# Substitutions in a minibinder against a MarR family regulator

The target is a MarR family winged helix-turn-helix transcriptional regulator from Propioniciclava sp.

Target sequence: MTTPGRGAEFEDAFRALYLAYHRRDGPRSDVPAASRAVLTHLVLTGPVTIGELAVHLQRSQSVVSDIVGHLVRDGYLDRATDPADRRRVQVWLSPHGRALLDRLNRVLDVPLLDAALATTADADALIRGLHALAAQARTLPREEHDHDHTDL

Starting minibinder: MSFKERFEKAARKIRRGLDLLESLVSAAEAALAAGDEDEASWLAFRIMNAREEIADDLRDIKAKFGKEYAEEIQKLRERFIPLLAHSEKIDEQ

In silico complex, binder last:
């Protein structure tokens, strides 16, 4: 008889929790999906010009320019001259844009979780246990350990 | 480890991350085509984490090795950008 280890059991529970509470319609937002894609791309690639962004996203430069213009107007992106080439104007996330993207990247339905946790016995202990487990990872190596298979 | 061995270890980590991202994107497309909304959502979550890790690793490897290994790092970035763009189109679904 084989029983899954505690790590496999945890993963099964974590997946069940994610599927029970994830945002089912995607992140609710007044930010269009194409605008969110631009913000995600910039935070992961660093500053680029509109021309480079259009090539990366495989969209026309006029469409990308319109999206960027909207995001600059709303305060989510800034334009800045590239220090290495003053003829290049790059776009990058403002602090407000980074804060917006962090909010959009929430993956769980927090109101639903709040409701469920309000009636869950041991909810505080659960939250503390999750924090403790996450902190434990900082003390563990991520590489495979040596393979002395005869320790006992 | 030598400077070169440290670069090679860092580059190997990024290549493994890129391999994983490529397989996750492919699996997510398959899940969407099959109408498996739960699997598609789970894969989207994994994709989000995979691309963030690659982006962090690319910034780190460039900071530590960018002078001496610029061409090799650029090749890793050139592989990443199309996969990232593909994953962003999946996010829109």

Nothing here is measured: every structure and outcome is a computed prediction.

## E88->Y

With E88->Y, in the binder's second helix, predicted binding is stronger. The glutamate touches and hydrogen-bonds to target H41. Tyrosine gives up the bond to that residue's backbone but keeps one to its side chain, and also rests against target A37, T40 and L57.

Covering this largely nonpolar patch probably outweighs the losses elsewhere: binder R77's hydrogen bond to the target T45 backbone and binder L84's packing against target L44. This variant becomes the parent, the design on which further substitutions are made.

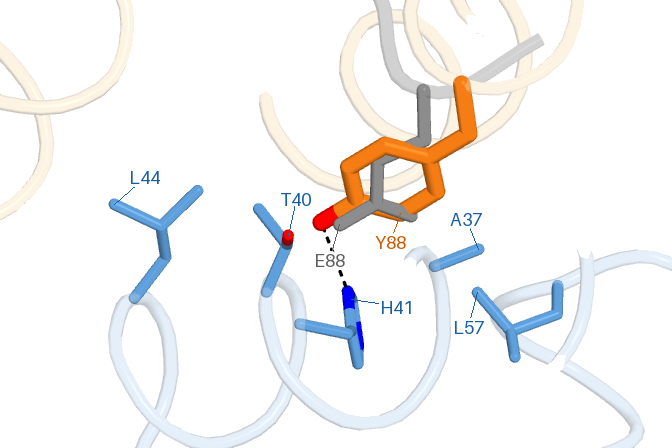
E88->Y, with the old side chain in gray, the new one in orange, and target A37, T40, H41, L44 and L57 in blue. Throughout, dashed lines are the polar contacts of just the one model drawn; the discussion ignores those that don't recur across predictions.

## Y88->L

Y88->L leaves predicted affinity about the same. Leucine keeps target A37 and T40 but loses H41 and L57. Binder R77 and L84 regain their earlier contacts, while binder D38 loses a salt bridge to target R24. These changes may offset each other, and a ring does not appear essential here. The parent keeps Y88.

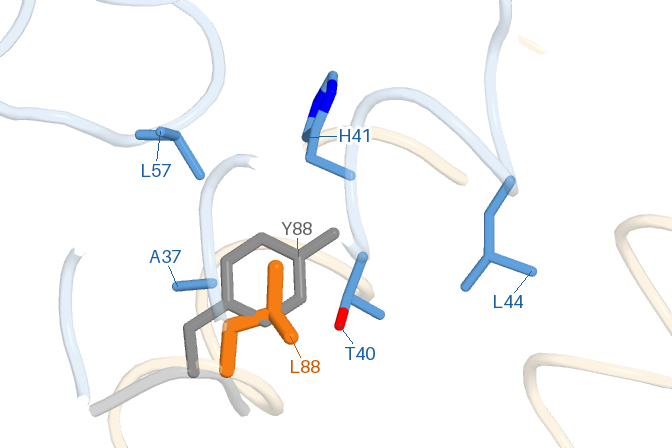
Y88->L beside target A37, T40, H41, L44 and L57.

## R12->Y + R51->H + L84->E

The modelled interface deteriorates sharply with R12->Y + R51->H + L84->E. In the parent, first-helix R12 has no steady target contact, R51 leans on target L44, and L84 grazes target H41, L44 and T45. The variant cannot be placed reliably and is dropped. A charge beside the nonpolar target L44 could be costly, but no substitution is isolated.

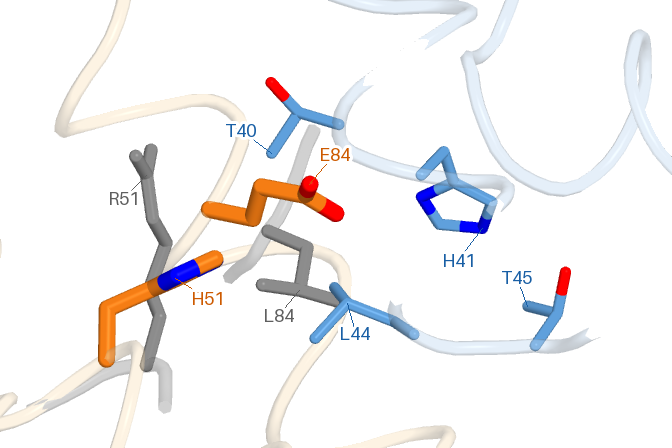
L84->E and R51->H near target T40, H41, L44 and T45.

## S23->E + A30->E

Predicted affinity rises with S23->E + A30->E, both in the first helix. Neither position holds a target contact before or after, and binder D38 loses its salt bridge to target R24, so the contacts do not explain the gain. Both glutamates are carried forward.

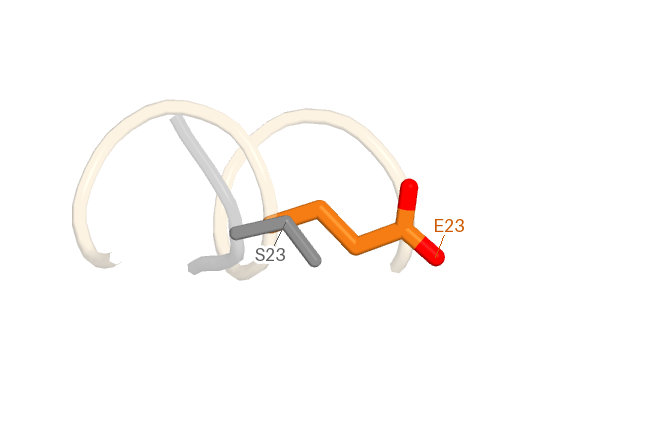
S23->E, with no target residue close enough to draw.

## D38->E + R77->I + E92->Q

D38->E + R77->I + E92->Q makes predicted binding far weaker. Along the parent's second helix, D38 touches target L19, R77 brushes target T45 and H56, and E92 meets target A33 while forming a salt bridge with target R59. The variant has no dependable modelled placement, leaving the damaging change unidentified. The parent stays.

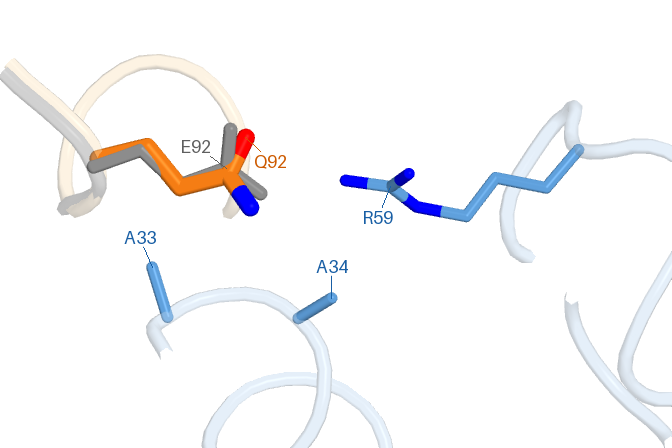
E92->Q near target A33, A34 and R59, with the variant laid onto the parent's pose.

## W42->Q

With W42->Q alone, predicted affinity falls steeply. The second-helix tryptophan lies against F14, R15 and Y18 on a target helix. Glutamine is smaller and polar, and the binder carrying it has no reliable position on the target. A broad ring probably suits this aromatic patch much better, and W42 is retained.

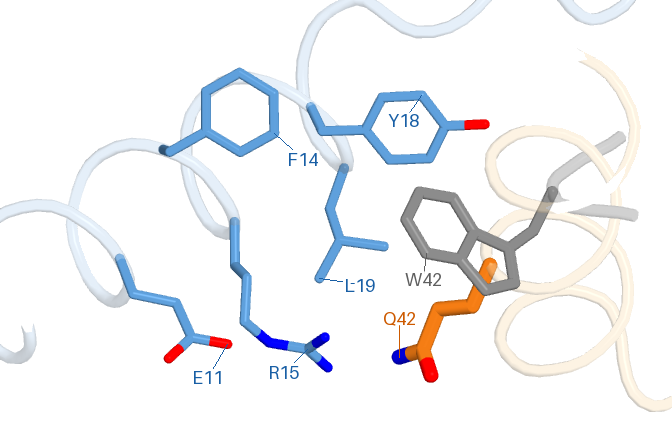
W42->Q facing target E11, F14, R15, Y18 and L19.

## A10->N

The modelled interaction is essentially unchanged by A10->N. Neither side chain at this first-helix position touches the target consistently, which fits the result. The parent keeps alanine.

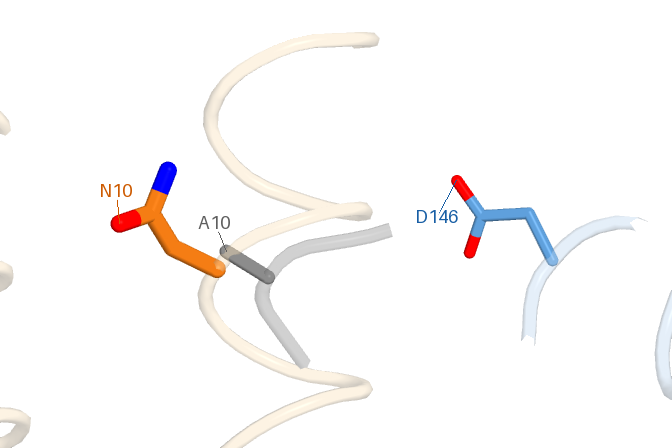
A10->N with target D146.

## R77->Q + Y88->V

Predicted affinity decreases greatly with R77->Q + Y88->V. Glutamine loses arginine's light contact with target T45 and H56. Valine keeps target A37 and T40 but loses H41 and L57. Elsewhere, binder M48 gains contact with target N105, and binder A85 parts from target Q58.

Leucine at binder position 88 gives up the same partners harmlessly, so that loss alone is no explanation. Valine's shorter, beta-branched shape, which is less suited to a helix, may matter, as may removing R77. Neither substitution is kept.

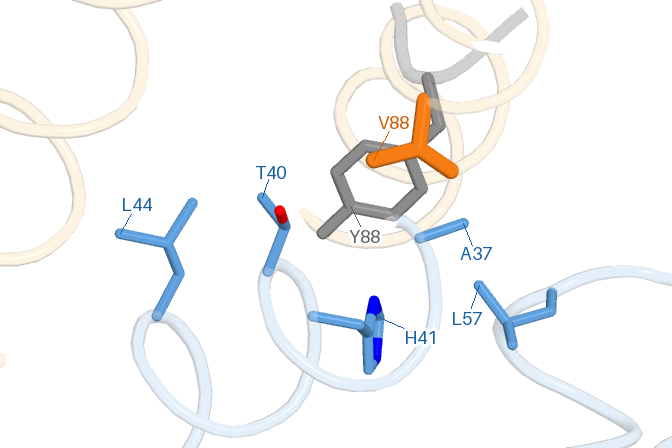
Y88->V beside target A37, T40, H41, L44 and L57.

## D38->V + S41->V + W42->Y

The modelled interaction gets much weaker with D38->V + S41->V + W42->Y. In the parent, D38 meets target L19, S41 hydrogen-bonds to target Y18 and H22, and W42 covers target F14, R15 and Y18. The variant yields no trustworthy arrangement and is discarded. Losing serine's hydroxyl and shrinking the ring are both plausible causes, though they cannot be separated here.

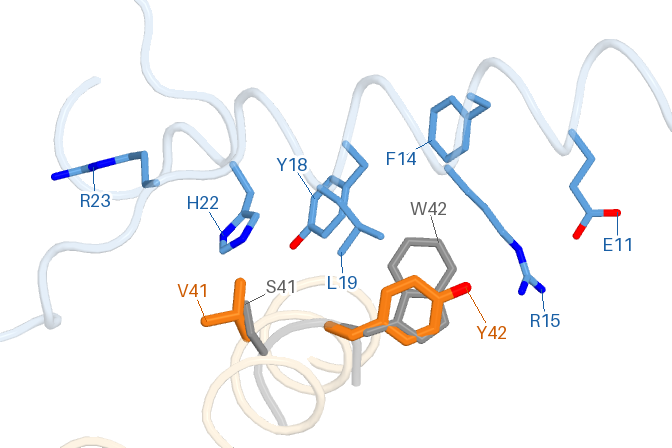
S41->V and W42->Y among target residues including F14, R15, Y18, L19 and H22.

## K75->E

K75->E makes no appreciable difference to predicted binding. It reverses a charge on the second helix, but neither residue has a lasting target contact. The parent retains lysine.

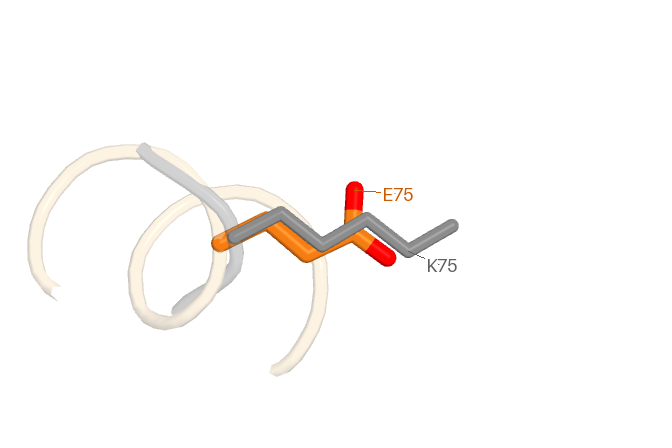
K75->E, with no target residue near enough to show.

## E52->M + I81->L + Y88->F

E52->M + I81->L + Y88->F brings a large fall in predicted affinity. The parent's E52 skims target L44, its I81 sits against target H56, and its Y88 hydrogen-bonds to target H41. The variant's placement is too uncertain to assign contacts. Phenylalanine lacks tyrosine's hydroxyl, but so does the tolerated leucine, so the missing bond is unlikely to be the whole story. The parent is unchanged.

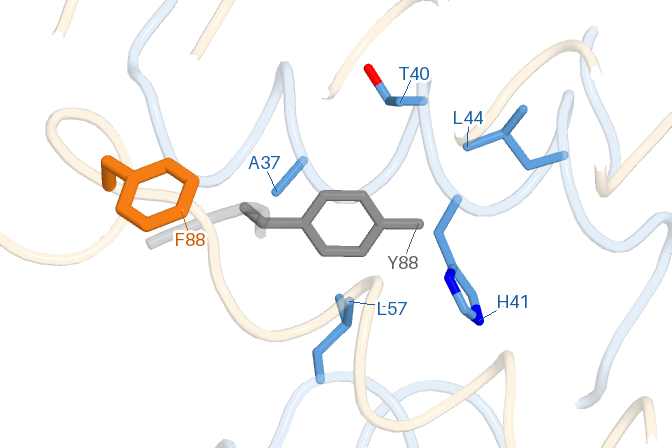
Y88->F near target A37, T40, H41, L44 and L57, with the variant superimposed on the parent's pose.

## L20->F + V25->L + P82->K

The modelled interface improves with L20->F + V25->L + P82->K. None of these positions contacts the target steadily, before or after, although binder I81 takes over from binder L84 in packing against target H41.

Proline disrupts helical hydrogen bonding, so replacing it may settle the second helix next to I81. The larger first-helix side chains might also improve the binder's own packing. The credit cannot be divided, and all three join the parent.

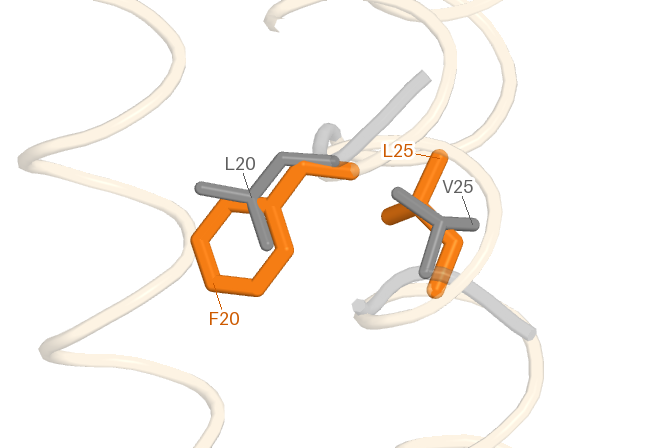
L20->F and V25->L, with no target residue within drawing range.

## D38->E

Predicted affinity holds steady with D38->E by itself. Glutamate touches target L19 just as aspartate does. Although the parent has since changed, this suggests that the earlier loss with D38->E + R77->I + E92->Q involves the other substitutions. D38 stays.

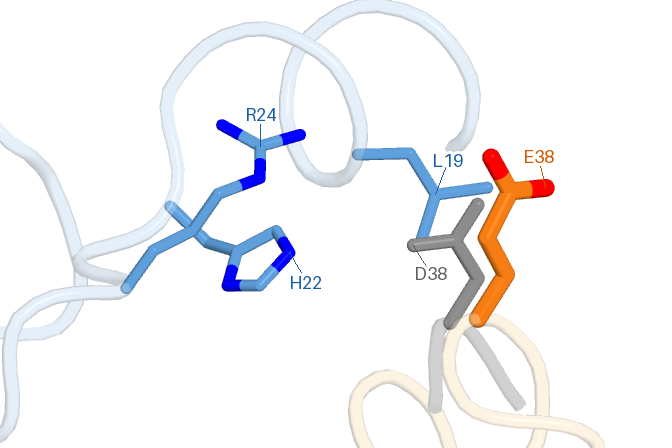
D38->E near target L19, H22 and R24.

## K9->R + A55->G + E92->M

After K9->R + A55->G + E92->M, predicted binding is about as strong as before. Arginine loses first-helix K9's packing and salt bridge with target E144, and glycine only grazes target L44, where alanine sits closely. Methionine keeps target A33 but gives up the salt bridge to target R59. These charge pairs seem dispensable, unless opposing effects cancel. The variant is not adopted.

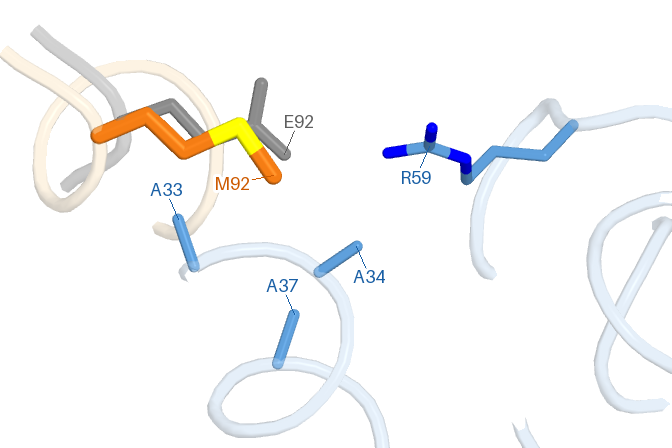
E92->M beside target A33, A34, A37 and R59.

## A28->S

A28->S leaves the modelled interaction much as it is. The first-helix alanine has no regular target partner, and serine's hydroxyl finds none. The parent keeps A28.

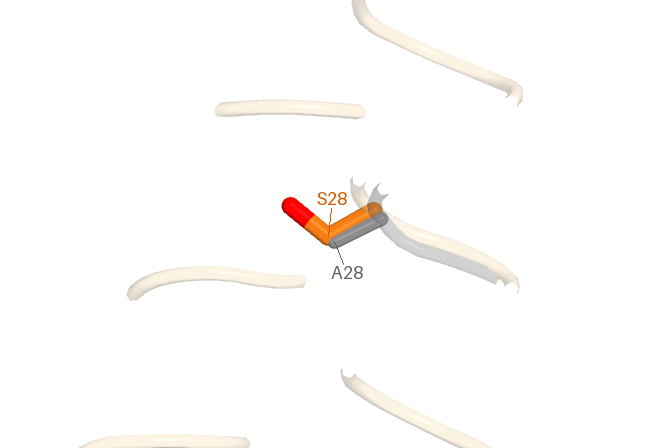
A28->S, with no target residue close enough to appear.

## E39->M + R77->M

Predicted binding is far weaker with E39->M + R77->M. In this parent, E39 forms a salt bridge with target R15, and R77 hydrogen-bonds to the target T45 backbone. Neither methionine holds a target contact, and the binder shifts. The polar links may help align the second helix, though their separate contributions are unknown. Both original residues stay.

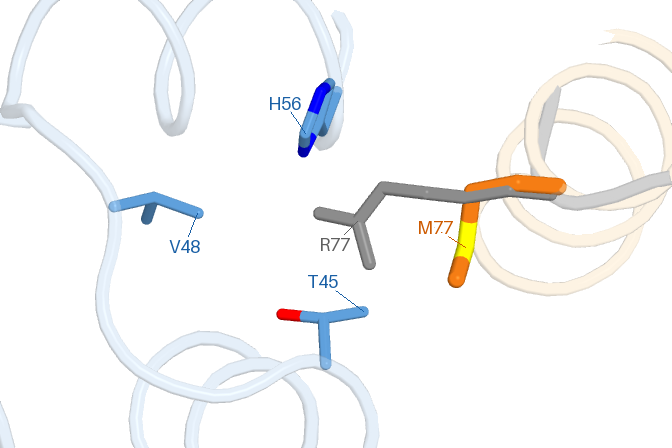
R77->M near target T45, V48 and H56.

## The resulting design

The best design carries L20->F + S23->E + V25->L + A30->E + P82->K + E88->Y. Its predicted binding is far stronger than the starting design's, and its interface is modelled with confidence.

Final sequence: MSFKERFEKAARKIRRGLDFLEELLSAAEEALAAGDEDEASWLAFRIMNAREEIADDLRDIKAKFGKEYAEEIQKLRERFIKLLAHSYKIDEQ

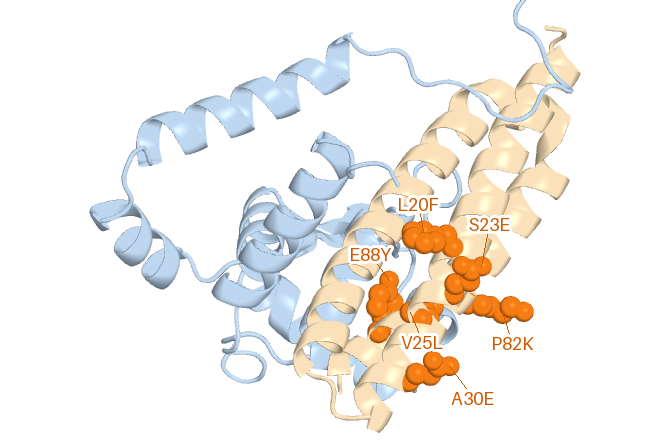
The final complex, with the target in pale blue, the binder in pale orange, and side chains that differ from the start as orange spheres.

## What this target wants from a binder

The predictions favor a long helix spanning two target patches. At the first, binder W42 and F45 lay aromatic rings against target F14 and Y18, with binder M48 against target V107. Binder S41 offers a small hydroxyl side chain to target Y18 and H22, and binder E39 an acid to target R15. W42 has the clearest individual support.

At the second patch, around target A37, T40 and H41, they favor a sizeable hydrophobic side chain at binder position 88: tyrosine beats glutamate, and leucine does about as well as tyrosine. Binder I81 and L84 add nonpolar contact nearby. R77 seems worth keeping, since every variant replacing it fares much worse, though always with other substitutions present.

The predictions argue against glutamine at binder position 42 and, less specifically, against changing several interface residues together, which usually costs heavily. The salt bridges from binder K9 and E92 appear more forgiving, and positions without target contact can still bring gains.